# Side-chain changes in a minibinder against elongation factor Ts

The target was elongation factor Ts from unclassified Chloroflexota, possibly a single domain of it.

Target sequence: MQTSPETTHGHIELYSHANGRIGVMVEINTETEEGAASDAFRKFAHEIALQVTAADLRFVSDADLTCGVLSGLSAETAETARAAGKPQAIIDKIVEGTLEKFKNQNVLLRQPYIRDESITVAQLQQQAVARIGENIVIRRFLRWEIVPQEC

Starting binder sequence: NDDNEELVEELEKLIKEVMKIFGEFLKEYLDEEEREKYRERLYRRFRKMVEEVKENEDEDLNADTKGEIRKLLQKYMLFVLILKEEKQKKKS

All structures and effects on binding described here were predicted by computer, not measured in an experiment.

## Helix 3 and the surface around target H17 and A54

Step 1 introduced F79Y/L81I into the binder's third helix, where F79 packed against target A54 and I114, and L81 grazed target H17. Predicted binding was essentially unchanged, and the starting design remained the running best. Both new residues kept their predecessors' contacts, suggesting that these conservative swaps were tolerated but added little.

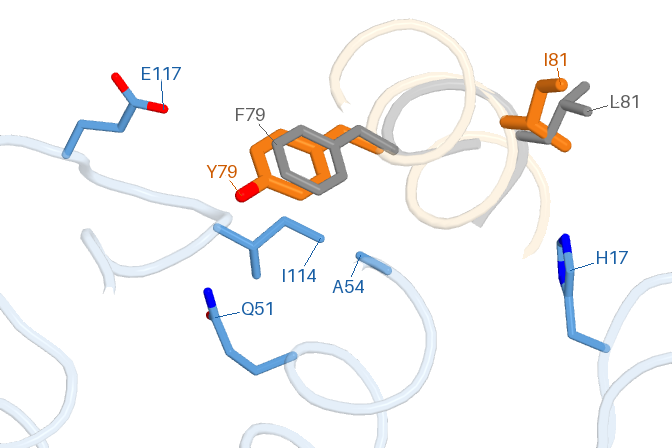
F79Y/L81I near target H17, A54 and I114, with old side chains in gray, new ones in orange and target residues in blue. Here and below, any dashes link polar atoms that lie close in one sampled model; the text counts only contacts that most of the models share.

Step 2 tested I82N/E86T. Binder I82 rested on target H17, L50, T53 and A54, while E86 hydrogen-bonded to target Y15 and H46 and touched L50. The variant was predicted to bind far worse and was discarded. It could not be placed reliably on the target, and this pair alone could not show which mutation was responsible.

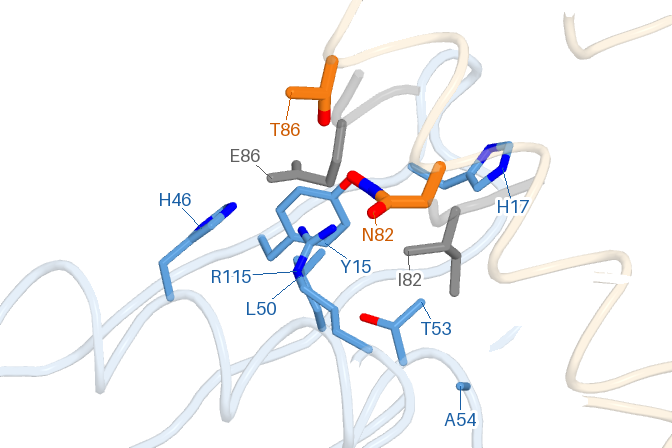
I82N/E86T with target Y15, H17, H46 and L50.

In step 3, I82N was made alone, altering the same contact with target H17, L50, T53 and A54. The predicted loss was again large, with no dependable binding pose, so I82 stayed. Asparagine probably suited this largely nonpolar patch poorly, because burying an amide costs it its hydrogen bonds to water. This mutation could account for step 2 by itself.

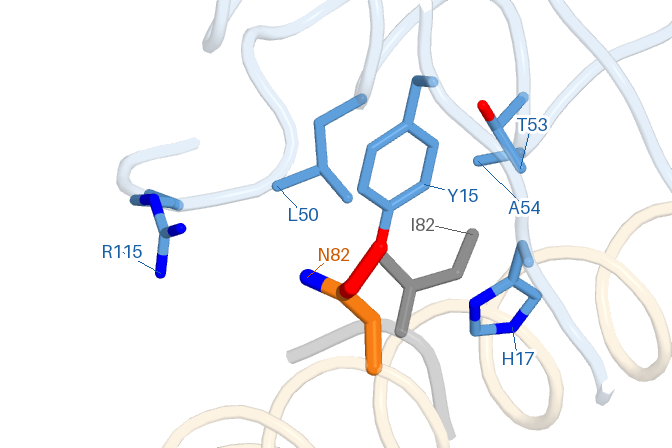
I82N with target H17, L50, T53 and A54.

Step 4 combined L78E/E85L. Binder L78 lay against target I22 and A54, and E85 hydrogen-bonded to target Y15 and H17. The pair came out far behind in the prediction and was dropped. Its placement was uncertain, but either a charge on a hydrophobic contact or the removal of hydrogen bonds could have been the cause.

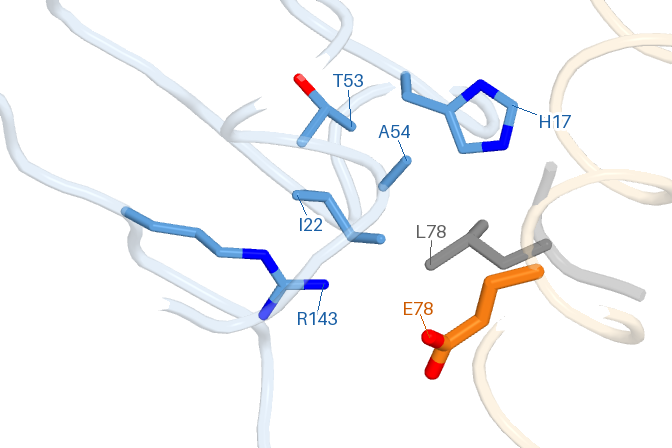
L78E, overlaid on the earlier design's pose, with target H17, I22 and A54.

Step 5 made K89R near the binder's C-terminus, where the lysine only brushed target Y15. The predicted effect was neutral, and the mutation was not retained. Arginine packed on Y15 and hydrogen-bonded to the backbone of target S16, but such peripheral contacts may be worth little.

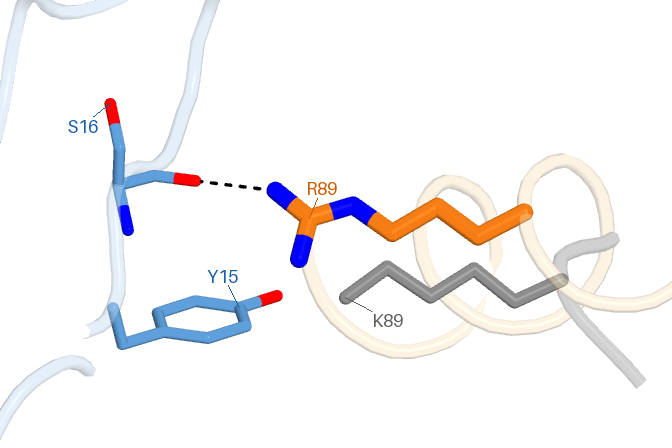
K89R beside target Y15 and S16.

Step 6, E85F/E86L, replaced the binder glutamates that hydrogen-bonded to target Y15 and H17 (E85) and to Y15 and H46 (E86). It was expected to hurt binding severely and was rejected. No reliable pose emerged. Neither new side chain can accept a conventional hydrogen bond, a plausible cause, although their effects were not separated.

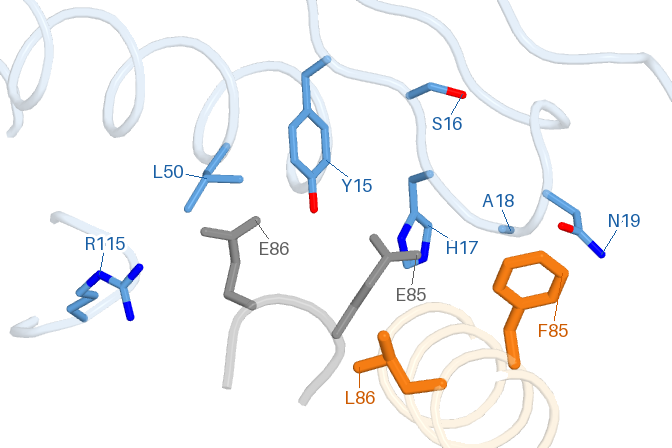
E85F/E86L, overlaid on the earlier design's pose, with target Y15, H17 and L50.

Step 7 tried E86V alone, at the glutamate that reached target Y15, H46 and L50. The result was a large predicted loss, leaving the starting design as the running best. Valine still packed on Y15 and L50 but made no hydrogen bonds, suggesting that this position needed glutamate's reach and polar tip.

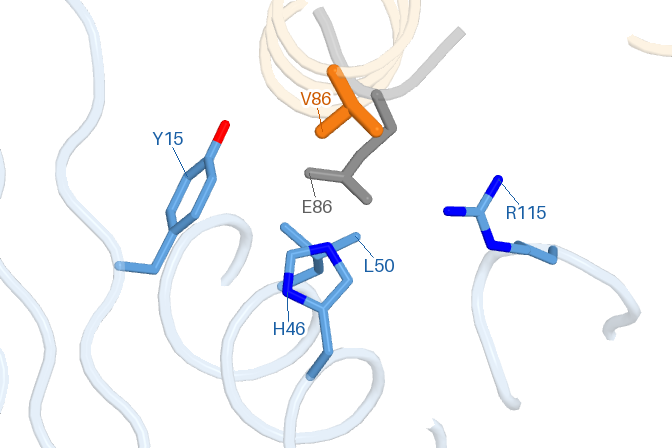
E86V with target Y15, H46, L50 and R115.

## Helices 2 and 3 at the target's I114–E117 loop

Step 8 placed R41Q in helix 2, where the arginine hydrogen-bonded to the backbone of target I114 and R115 and lay against E117. This variant was predicted to bind better and became the running best. Glutamine kept the I114 bond and the E117 contact, while binder K37 took over the R115 backbone. Binder K75 also gained packing on target I114, and F79 on target R115. A shorter, uncharged side chain may have let its neighbors settle closer to the loop.

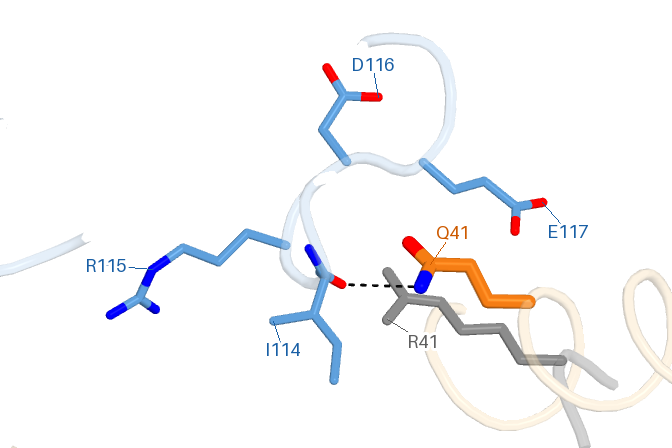
R41Q against target I114, R115 and E117.

Step 9 paired R45I/F79L. Binder R45 lightly touched target P112 and E117, and F79 now covered target A54, I114 and R115. The predicted effect was negative, and the pair was set aside. I45 had no consistent contact, L79 reached only I114, and binder K37 and Q41 lost their bonds to the loop. Since tyrosine had been tolerated at 79, losing the aromatic ring may have contributed.

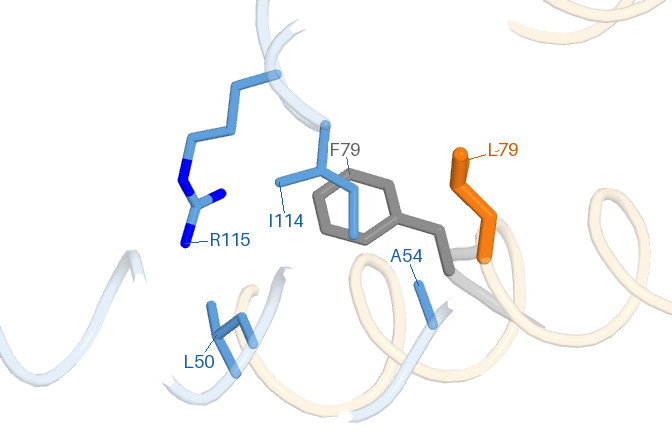
F79L with target A54, I114 and R115.

In step 10, L83Q changed a helix 3 leucine that by then only skimmed target R115. It came out behind in the prediction and was not kept. Glutamine hydrogen-bonded to R115, but binder Q41 lost its hold on target I114 and E117. The new bond apparently did not pay for the disturbance nearby.

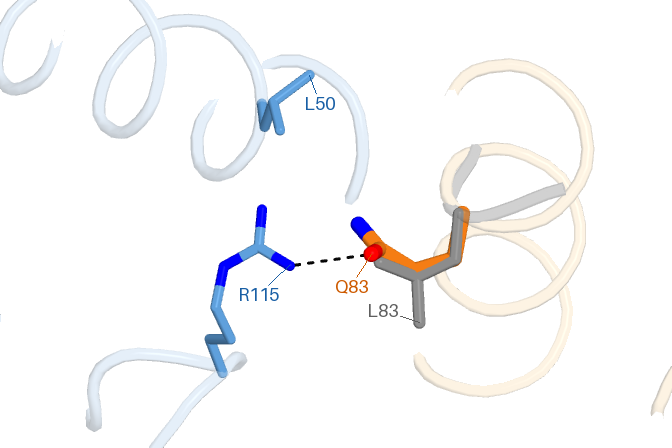
L83Q with target L50 and R115.

Step 11 introduced K75A/L78I. Binder K75 packed on target A55 and I114, and L78 on target H17, I22 and A54. A predicted gain made this the running best. A75 only grazed A54 and I114, while I78 sat on target T53 and A54. Binder Y38 gained a hydrogen bond to the target R115 backbone and E68 met target Q105, though binder E86 lost its bond to target Y15. The helices may have seated differently, but neither mutation could be credited alone.

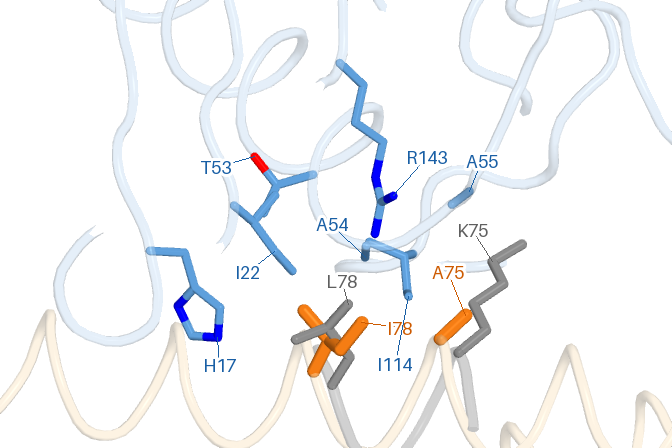
K75A/L78I with target I22, T53, A54, A55 and I114.

## Contacts around target I94 and across the binder's helices

Step 12 tested Y38Q/L61T. Binder Y38 packed on target R115 and bonded to its backbone. L61, early in helix 3, lay on target I94, G97 and T98. The variant was predicted to bind worse and was dropped. Q38 made no lasting contact, and T61 kept only a backbone hydrogen bond to target K101. Both smaller, polar residues gave up packing, so either could explain the result.

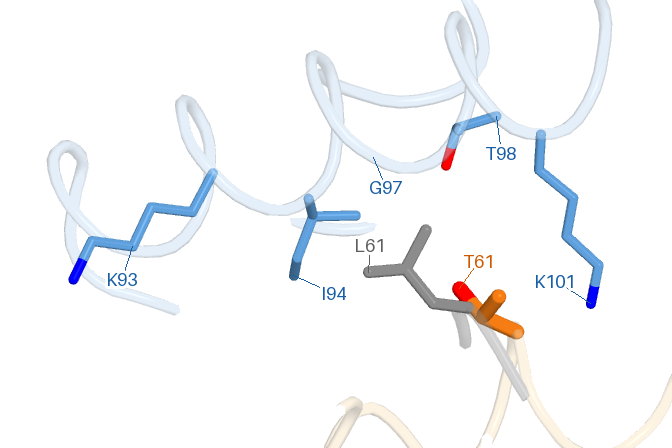
L61T with target I94, G97, T98 and K101.

Step 13 combined L11V/D60I. Binder L11, in helix 1, had no regular target contact, and D60 sat at the fringe of target A81, K86 and I94. The pair came out ahead in the prediction and was adopted as the running best. V11 stayed clear of the target, whereas I60 packed on A81 and I94. Binder E57 gained a salt bridge with target K93, and D58 packed on K86. A hydrophobic side chain on this nonpolar patch was the likelier cause, although D60I was not tested alone.

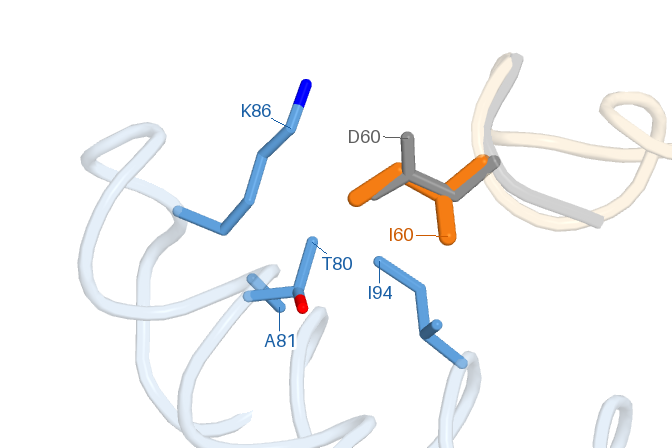
D60I with target A81, K86 and I94.

Step 14 made K71R at a helix 3 position without a persistent target contact. Predicted binding stayed level, so the lysine remained. Arginine just reached target Q105, while binder D64 lost its bonds to target K101 and Q105, with no evident net effect.

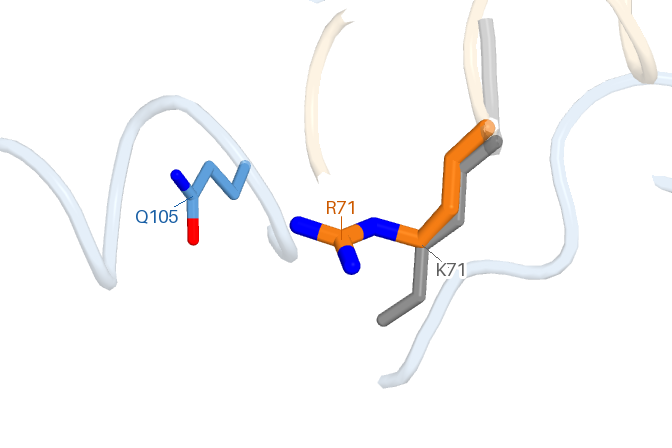
K71R near target Q105.

Step 15, M77K, altered another helix 3 residue that did not steadily touch the target. It was expected to hurt binding and was rejected. Lysine made no steady contact either, yet binder Y38, E57 and D64 lost polar links to the target. Direct contacts did not explain this, and methionine may have supported the binder's own fold.

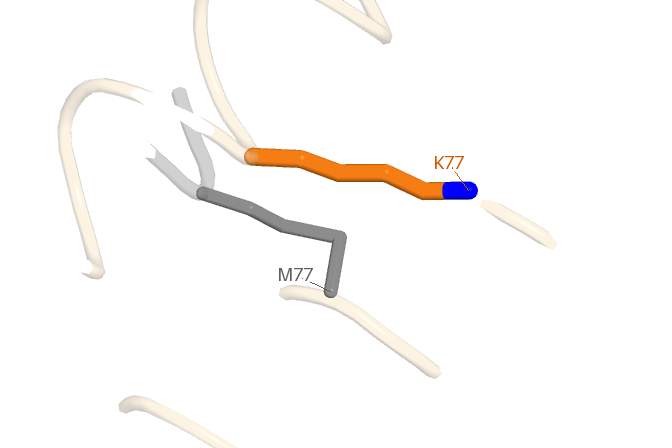
M77K, with no target residue close enough to be drawn.

Step 16 tried I60F/E86W. Binder I60 packed on target A81 and I94, while E86 now formed a salt bridge with target R115, despite lying near the like charge of target E47. The pair gave a predicted loss and was not carried forward. F60 spread onto target T80, A84 and K86 as well, but W86 only packed on target H46. The lost salt bridge may have outweighed the extra packing, consistent with step 7, although the phenylalanine could also have been at fault.

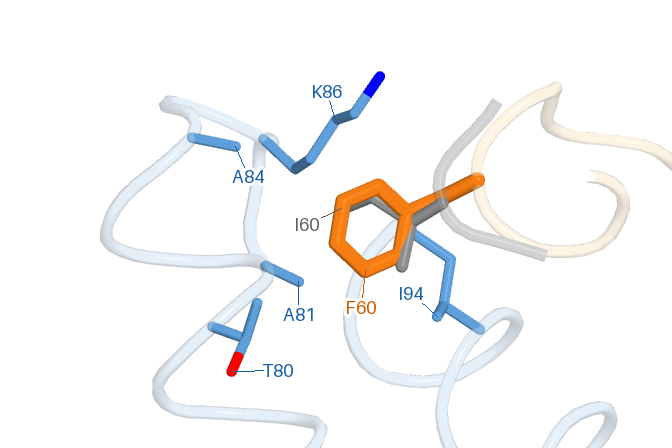
I60F with target T80, A81, A84, K86 and I94.

Step 17 made D58E/E68V. Binder D58, in the loop before helix 3, formed a salt bridge with target K86 and touched I94, and E68 packed on target Q105. The prediction showed no clear change, and the running best stood. E58 kept the bridge and also reached target I90, while V68 hardly met Q105, and binder E57 and D64 lost salt bridges. These changes may have offset one another.

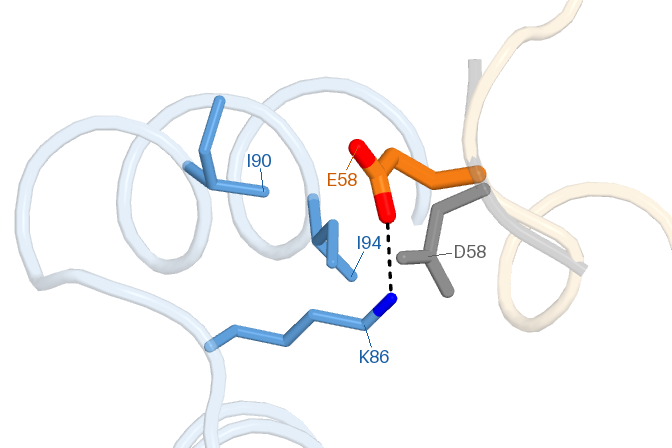
D58E with target K86, I90 and I94.

Step 18 introduced Y76F/L83N. Binder Y76 packed on target I114, and L83 lightly touched target R115. The predicted effect was strongly negative, and the variant was discarded. F76 had no stable contact. N83 hydrogen-bonded to R115, but binder K37 and Y38 lost their bonds to that residue's backbone. As in step 10, an amide at 83 accompanied a looser helix 2, though the missing tyrosine hydroxyl may also have mattered.

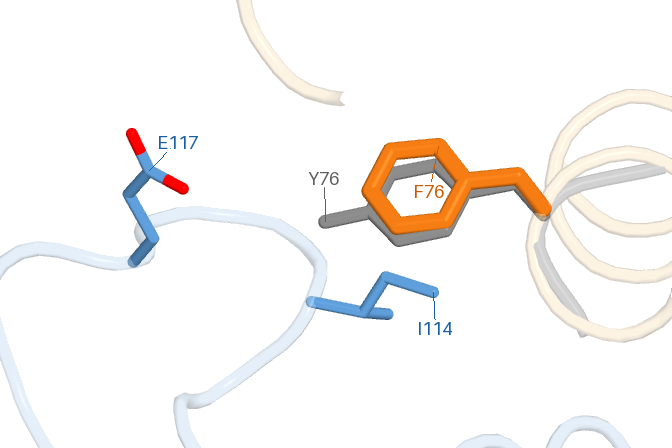
Y76F with target I114 and E117.

## What the predictions favor

The best design overall came from step 13 and carried L11V/R41Q/D60I/K75A/L78I. It was predicted to bind far better than the start, with a confidently modelled interface.

Final binder sequence: NDDNEELVEEVEKLIKEVMKIFGEFLKEYLDEEEREKYREQLYRRFRKMVEEVKENEDEILNADTKGEIRKLLQAYMIFVLILKEEKQKKKS

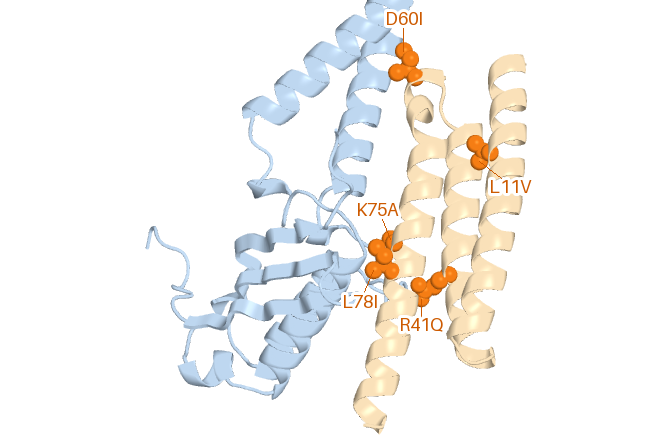
The final complex, with the target in pale blue, the binder in pale orange and side chains that differ from the start as orange spheres.

The predictions favor a hydrophobic center, with binder I78 and I82 on the surface around target L50, T53 and A54, and an aromatic residue at 79 spanning target A54 and I114. Beside it they favor glutamates, with binder E85 facing target Y15 and H17, and E86 within reach of target R115. At the target's I114–E117 loop, they prefer glutamine to arginine at binder position 41, with K37 and Y38 bonding to the loop's backbone. Around target I94, they favor aliphatic residues at binder positions 60 and 61, bordered by acidic side chains that meet target K86, K93 and K101.

The clearest changes to avoid, each tested alone, were asparagine at binder position 82, valine at 86, glutamine at 83 and lysine at 77. Charge at 78 and hydrophobic residues at 85 were disfavored only in pairs. An added hydrogen bond or wider packing did not ensure a predicted gain, particularly when helix 2 lost its grip on the target's loop.